Antibody Fv variants against a Desulfurella copper chaperone

The surface covered by this antibody Fv on the Desulfurella copper chaperone comprised the start of a helix, the cysteine-bearing loop leading into it, and the neighbouring strands and loops. All structures were models, and every gain, loss or retention of binding was computed rather than measured.

Target sequence: MRVYVSGMSCQHCKIAVEKAFLAIEGVESVNVNLEDAYADVILKSKVEDKKFSDALVDTAYEVVKIEK

Starting Fv: VH: QVQLVQSGAEVKKPGASVKVSCKASGYTSRESSVNWMRQAPGQGLEWMGWIFPSDGETKYADKFQGRVTFTLDTSISTAYMELSRLRSDDTAVYYCARFDLDYEVIGYWGQGTLVTVSS VL: DVVMTQSPLSLPVTLGQPASISCRSSQSLVSRNGDIALHWYLQKPGQSPQLLIYKASNRFSGVPDRFSGSGSGTDFTLKISRVEAEDVGVYYCMQDFTTRDTFGQGTKLEIK

Predicted structure:
């Protein structure tokens, strides 16, 4: 699945978003692309879309859309 | 805790290439970016770019685009910077540096590698 | 690119006296959650740069409390309350607000 994220203007934003999404139960791997502003997420179990938005609460980042 | 050890000084002729290595010891994370900087004699620090060990994503400063390549050998925790078509004004100390995940800033620097380009 | 401008570029200081270094950025370095992407490094003679202050005002581990950072937005200051001989070197501000890091030109602190 691909999760589009706004607010990733910085180098360390890649690390912060990857860490936040990896902490979600059911996420196997996360690769952020800074240039195109998305995270590619591989799941090992079912995860509700809201979990990704919840993971970025109180951060500079927001989920814009999710493509499956 | 993290130590970065760079390869030794090099003397090159104009037109040649140089490849500087940067080996990490201690904890290194695939999320911890590797940054490269240089410093000409008597000059300030100049950022050359970064590479992420996690997926190999790179960014090069515009000045070096087309002449510099960053690579990784994650099996030996080593990053490489290769600069081609060397000129005398590429004479500098080259640094690798790594991001500290706890402080969220570049916090670990290698000892530097002097590259001298002279005819 | 974000332009980082330091002043002064040369700073002769008498031992035991305070020192102050200014850094100005061409755009705000404050993220939406309030984090400030402005950091200070010291490069002592013959050494690699070392981190002093991160996120504008936080001293890195082992940095003496005579060093302090302040500022937000586009204007930042590093202060040394009492300069010691070991403080000699070149001070750099650096931003990592964007994906392209940039450094100030450096301020050379010397004992006069």
């Amino acid at each position: 699945m691909r999760v589009y994220v706004s607010g990733m203007s910085c180098q360390h934003c890649k690390i912060a978003v990857e860490k936040a999404f990896l902490a979600i139960e059911g996420v196997e791997s996360v690769n952020v692309n800074l240039e195109d502003a998305y995270a590619d997420v591989i799941l090992k179990s079912k995860v509700e879309d809201k979990k990704f938005s919840d993971a970025l609460v109180d951060t500079a980042y927001e989920v814009v859309k999710i493509e499956k | 805790q993290v130590q970065l050890v760079q390869s030794g000084a090099e003397v090159k002729k104009p037109g040649a290439s140089v490849k500087v290595s940067c080996k990490a010891s201690g904890y290194t994370s695939r999320e911890s970016s590797v940054n490269w900087m240089r410093q000409a004699p008597g000059q300030g620090l100049e950022w050359m770019g970064w590479i992420f060990p996690s997926d190999g994503e790179t960014k090069y400063a515009d000045k070096f685009q087309g002449r510099v390549t960053f690579t990784l050998d994650t099996s030996i925790s080593t990053a490489y910077m290769e600069l081609s078509r060397l000129r005398s004004d590429d004479t500098a100390v080259y640094y690798c540096a790594r991001f500290d995940l706890d402080y969220e800033v570049i916090g670990y620097w290698g000892q530097g590698t002097l590259v001298t380009v002279s005819s | 690119d974000v332009v980082m401008t330091q002043s002064p570029l040369s700073l002769p200081v008498t031992l035991g006296q305070p020192a102050s270094i200014s850094c100005r950025s061409s755009q705000s370095l404050v993220s939406r959650n309030g984090d400030i992407a402005l950091h200070w490094y010291l490069q002592k003679p013959g050494q690699s740069p070392q981190l002093l202050i991160y996120k504008a005002s936080n001293r890195f581990s082992g940095v003496p409390d005579r060093f302090s950072g302040s500022g937000s937005g586009t204007d930042f200051t590093l202060k040394i309350s009492r300069v010691e001989a070991e403080d000699v070197g070149v001070y750099y501000c650096m931003q990592d607000f964007t994906t392209r890091d940039t450094f100030g030109q450096g301020t050379k602190l010397e004992i006069k």

Residues were numbered sequentially along each chain, not by an antibody convention. Binder residues carry the label VH or VL, and unlabelled residues belong to the target. Each design was made from and compared with the baseline, the best design up to that point.

1. Mutation of E to I at position 31 of VH (CDR-H1) left predicted binding about the same, and the starting Fv remained the baseline. The glutamate had only grazed I15, and the isoleucine found no lasting contact, consistent with a position at the rim of the interface.

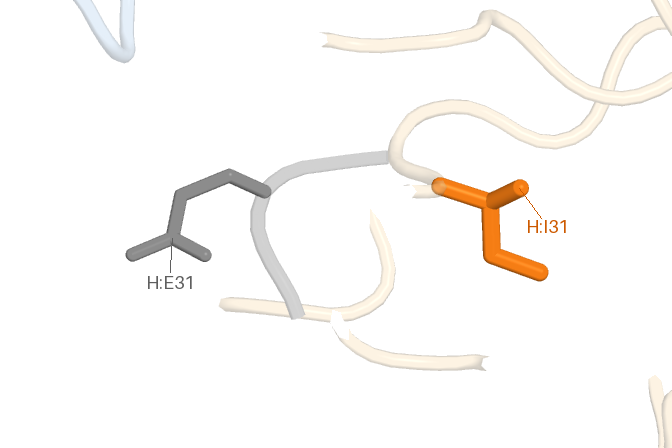
VH E to I at position 31, with the old binder laid onto the new pose, the old side chain gray and the new orange; target residues, blue in close-ups, were too distant to draw. The close-ups each come from a single predicted structure, whose polar contacts are dashed; the description keeps to bonds found in a majority of the models.

2. Changing S to H at position 31 of VL (CDR-L1) gave a large predicted gain. The serine had no stable partner, whereas the histidine lay against C10. Its ring probably spanned a gap that serine was too short to fill. This design became the baseline.

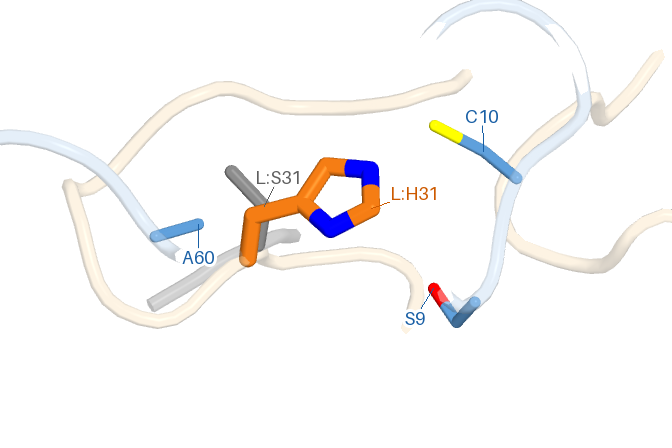
VL S to H at position 31, with target S9, C10 and A60.

3. A large predicted loss followed mutation of W to E at position 50 of VH (CDR-H2), which was not kept. The tryptophan had rested against Q11 and L34. The mutant could not be placed reliably on the target, so its contacts were unknown, but replacing a broad ring with a charge plausibly removed support for Q11.

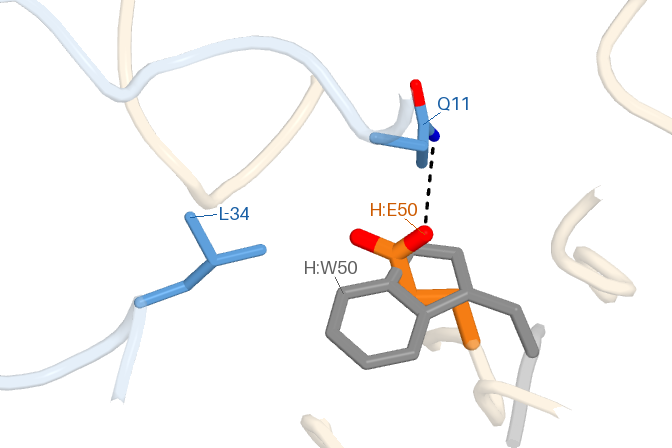
VH W to E at position 50, with target Q11 and L34.

4. Mutation of E to Q at position 104 of VH (CDR-H3) produced a predicted loss and was set aside. The glutamate had lain against H12 and hydrogen-bonded to it, while glutamine made only marginal contact. As the two are similar in size, the carboxylate was probably the better partner for the histidine.

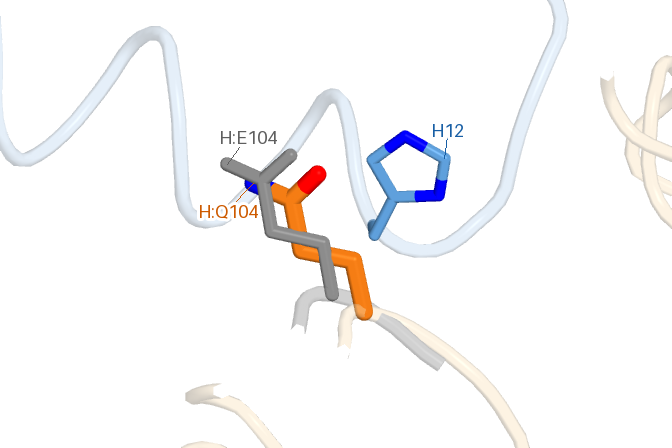
VH E to Q at position 104, with target H12.

5. Changing H to Q at position 31 of VL caused a large predicted loss, so histidine stayed. Close contact with C10 gave way to glancing contacts with C10, H12 and C13. A flexible amide apparently could not replace the flat ring.

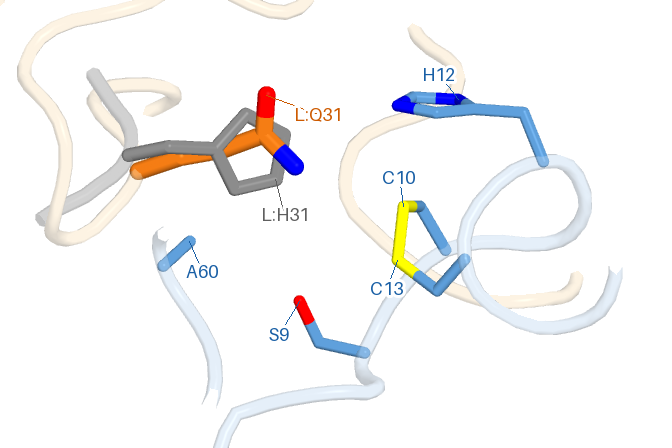
VL H to Q at position 31, with target C10, H12 and C13.

6. Mutation of W to Y at position 50 of VH yielded a predicted gain and was carried forward. Tyrosine kept the contact with Q11 but gave up L34, and VL T99 acquired a backbone hydrogen bond to Q11. The smaller ring may have let Q11 settle more closely between the two chains.

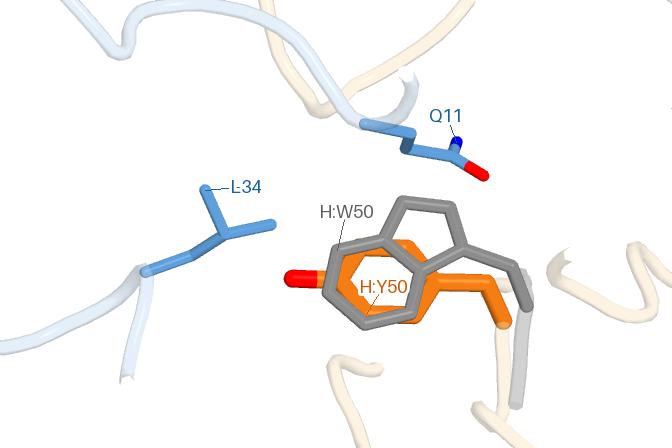
VH W to Y at position 50, with target Q11 and L34.

7. A predicted gain came from changing D to P at position 101 of VL (CDR-L3), and this design became the baseline. The aspartate's hydrogen bond to Q11 was replaced by a faint contact, while VH F99 newly met Q11. Proline may have stiffened the loop or avoided the cost of burying a charge; the contacts alone did not settle the reason.

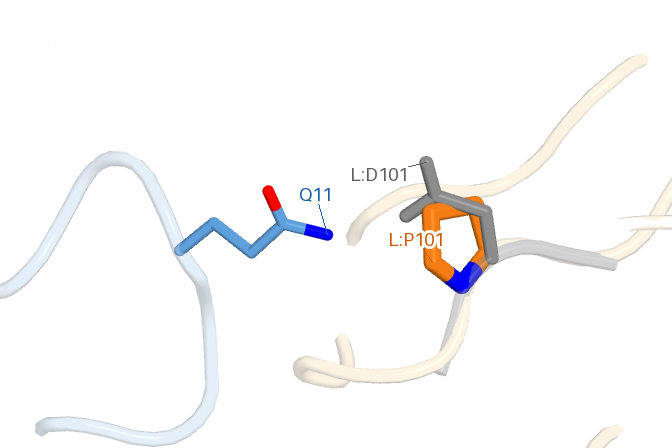
VL D to P at position 101, with target Q11.

8. Mutation of E to Y at position 57 of VH (CDR-H2) led to a large predicted loss and was dropped. The glutamate had formed a salt bridge with K14 and hydrogen bonds to the backbone of L34 and E35. Tyrosine, bulky and uncharged, merely brushed E35. Contacts of VH F52 with L34, VH D55 with N31 and VH F99 with Q11 also disappeared, suggesting that the carboxylate anchored a wider patch.

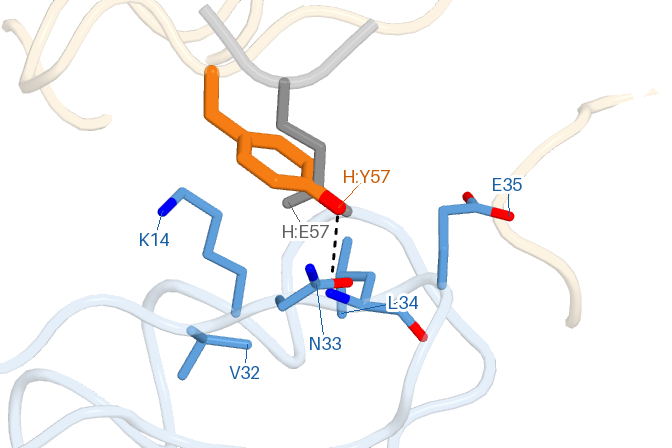
VH E to Y at position 57, with target K14, L34 and E35.

9. Changing R to S at position 32 of VL (CDR-L1) resulted in a predicted loss, and arginine was retained. It had paired with E62, leaned on A60, and hydrogen-bonded to S6 and to the backbones of S6 and A60. Serine only skimmed T59 and A60, and VL N33 lost its hold on both. Length and positive charge probably both mattered.

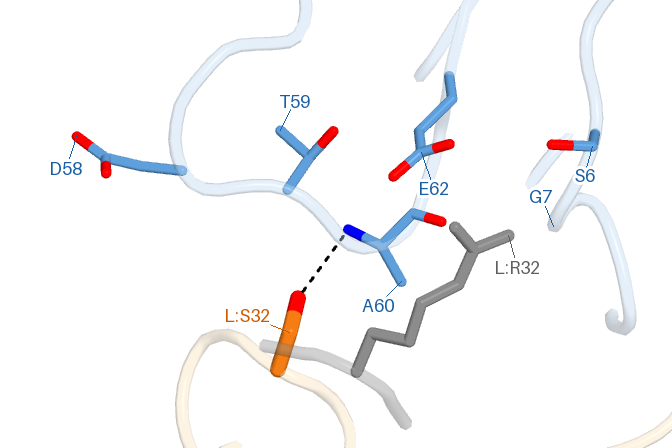
VL R to S at position 32, with target S6, T59, A60 and E62.

10. Predicted binding was essentially unchanged by mutation of F to H at position 99 of VH (CDR-H3), and the baseline stood. Phenylalanine had contacted Q11 and H12, and histidine kept only Q11. VH D55 no longer rested on N31, and VL R32 lost its bond to the A60 backbone. A ring beside Q11 seemed sufficient, even a polar one.

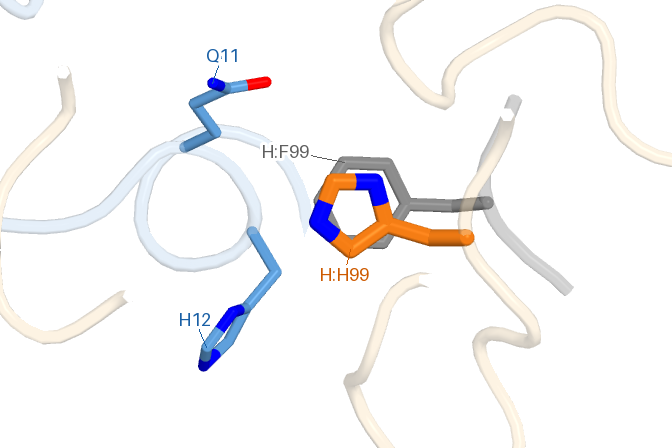
VH F to H at position 99, with target Q11 and H12.

11. Reverting Y to W at position 50 of VH brought a large predicted loss, so tyrosine stayed. Tryptophan touched L34 again as well as Q11, but the backbone hydrogen bond from VL T99 to Q11 was lost. Together with design 6, this suggested that the seating of Q11 mattered more than extra contact with L34.

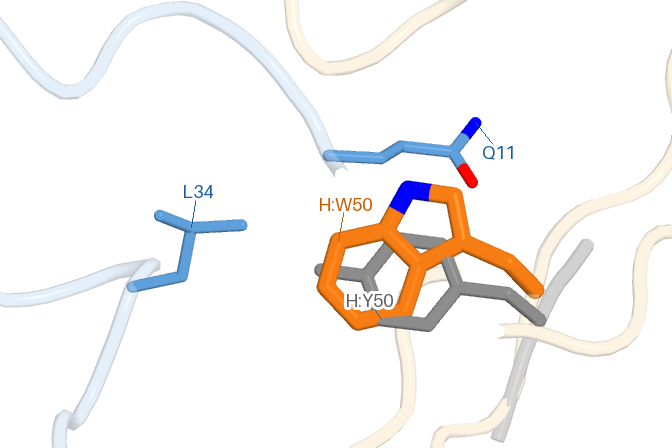
VH Y to W at position 50, with target Q11 and L34.

12. Mutation of Y to F at position 50 of VH made no appreciable predicted difference and was not adopted. Both rings lay against Q11, so the hydroxyl appeared dispensable. As in design 10, the packing of VH D55 against N31 and the bond from VL R32 to the A60 backbone lapsed without evident cost.

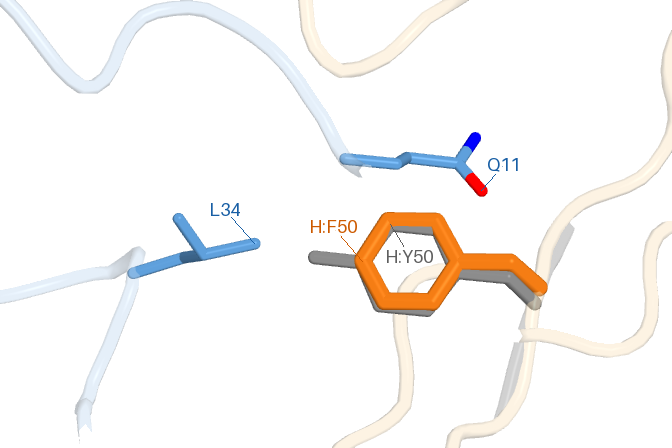
VH Y to F at position 50, with target Q11 and L34.

13. A predicted loss accompanied the change of F to N at position 97 of VL (CDR-L3), which was discarded. A backbone hydrogen bond to S9 gave way to slight contact with S9 and C10. VH F99 left Q11, and VL R32 lost its links to E62 and the A60 backbone. Because the bond to S9 came from the main chain, the ring probably acted indirectly by shaping the loop.

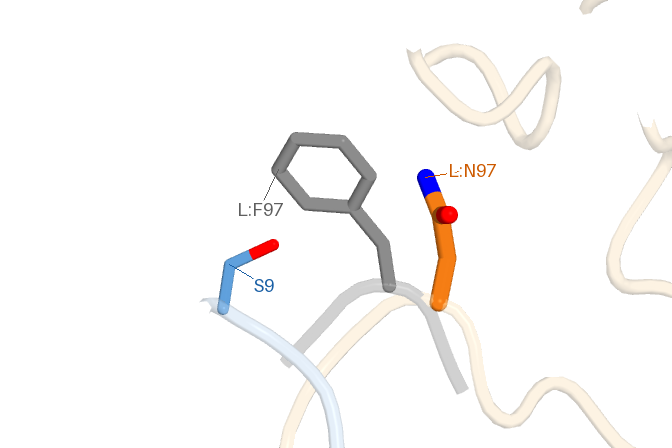
VL F to N at position 97, with target S9.

14. Changing F to G at position 97 of VL also gave a predicted loss, leaving the baseline intact. Glycine lost the bond to S9 and only grazed S9 and C10. Contacts of VH F99 with Q11, VL H31 with C10 and VL N33 with T59 vanished too, as might be expected if the phenylalanine braced neighbouring loops.

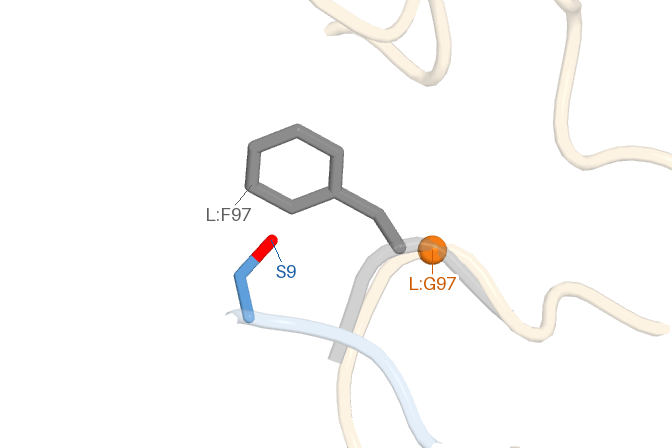
VL F to G at position 97, with target S9.

15. Mutation of F to L at position 52 of VH (CDR-H2) incurred a large predicted loss and was not kept. The ring had spanned Q11, K14 and L34, whereas leucine reached only K14. VH E57 lost its bond to the L34 backbone, and VH D55 and VH F99 drew away from N31 and Q11, respectively. New contacts of VL F97 with S9 and VL T99 with Q11 did not compensate. Hydrophobicity alone seemed insufficient here.

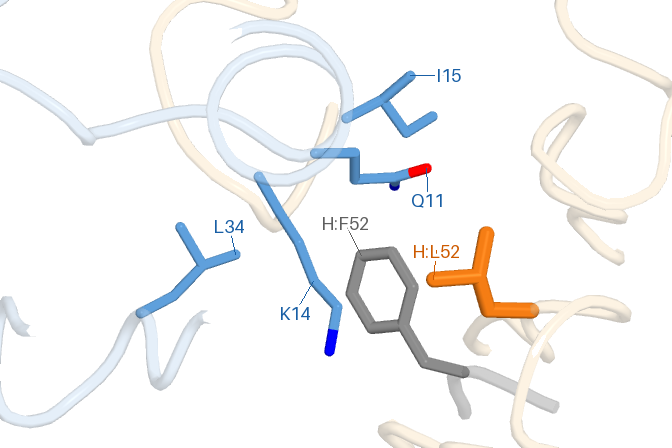
VH F to L at position 52, with target Q11, K14, I15 and L34.

16. The change of Y to T at position 50 of VH produced a large predicted loss and was dropped. Threonine scarcely reached Q11, which also lost its hydrogen bond with VH S33. VH F52 parted from L34 and VH D55 no longer lay against N31, although VH F99 gained I15. The short side chain probably left Q11 unsupported.

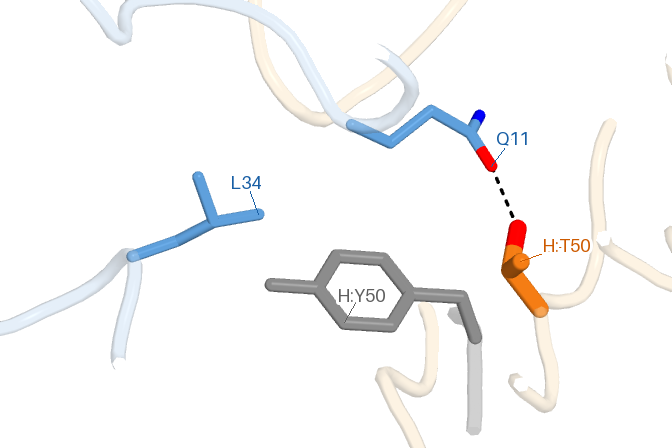
VH Y to T at position 50, with target Q11 and L34.

17. Mutating E to F at position 31 of VH gave a predicted loss, and glutamate remained. In this baseline the glutamate lay against I15, while phenylalanine met E18 and L22 instead. Since isoleucine had been tolerated without any stable contact, the contacts did not clearly explain the loss.

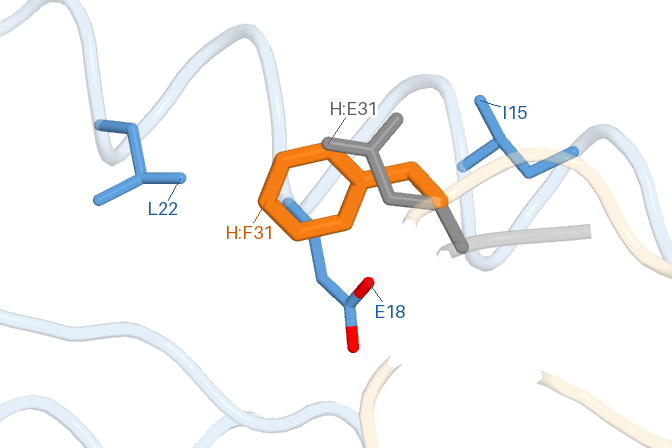
VH E to F at position 31, with target I15, E18 and L22.

18. A predicted loss resulted from mutation of N to L at position 33 of VL (CDR-L1), which was not retained. Contact shifted from T59 and A60 to D58 and T59. VL R32 lost its salt bridge with E62, and VH F99 its contact with Q11. Leucine may have fitted this polar edge poorly and displaced its neighbour.

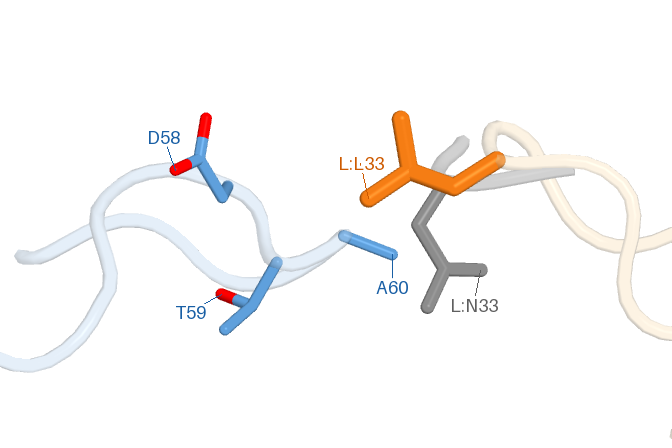
VL N to L at position 33, with target D58, T59 and A60.

Design 7 was the best overall, with a confidently modelled interface and a large predicted gain over the start. It combined S to H at position 31 of VL, W to Y at position 50 of VH, and D to P at position 101 of VL.

Final Fv: VH: QVQLVQSGAEVKKPGASVKVSCKASGYTSRESSVNWMRQAPGQGLEWMGYIFPSDGETKYADKFQGRVTFTLDTSISTAYMELSRLRSDDTAVYYCARFDLDYEVIGYWGQGTLVTVSS VL: DVVMTQSPLSLPVTLGQPASISCRSSQSLVHRNGDIALHWYLQKPGQSPQLLIYKASNRFSGVPDRFSGSGSGTDFTLKISRVEAEDVGVYYCMQDFTTRPTFGQGTKLEIK

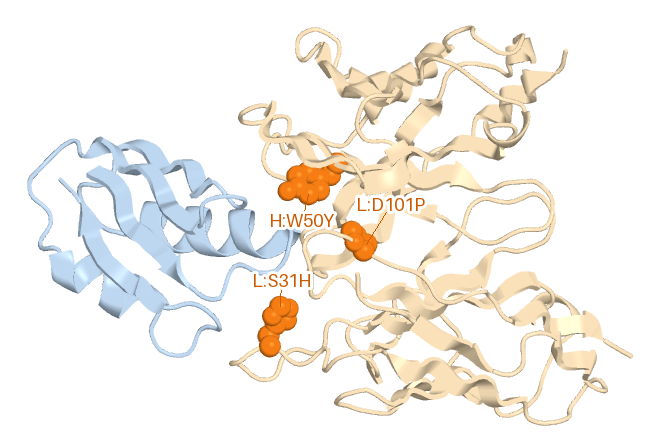
The final complex, with the target pale blue, the binder pale orange and side chains that differ from the start as orange spheres.

The predictions favored a binder that enclosed Q11, with hydrogen bonds from VH S33, VH N35 and the VL T99 backbone. Rings completed the enclosure: tyrosine or phenylalanine at VH 50, phenylalanine at VH 52, and phenylalanine or histidine at VH 99. Nearby, proline was preferred to aspartate at VL 101. Along S9 and C10, the predictions favored histidine at VL 31 and phenylalanine at VL 97. The flanks called for polar partners: VH D55 and VH E57 for K14, VH E104 for H12, VL R32 for S6 and E62, and VL N33 beside T59 and A60.

Predicted binding suffered most from tryptophan, threonine or glutamate at VH 50, leucine at VH 52, tyrosine at VH 57, and glutamine or serine at VL 31. Removing the charge at VH 104 or VL 32, or the ring at VL 97, was also disfavored, as were phenylalanine at VH 31 and leucine at VL 33.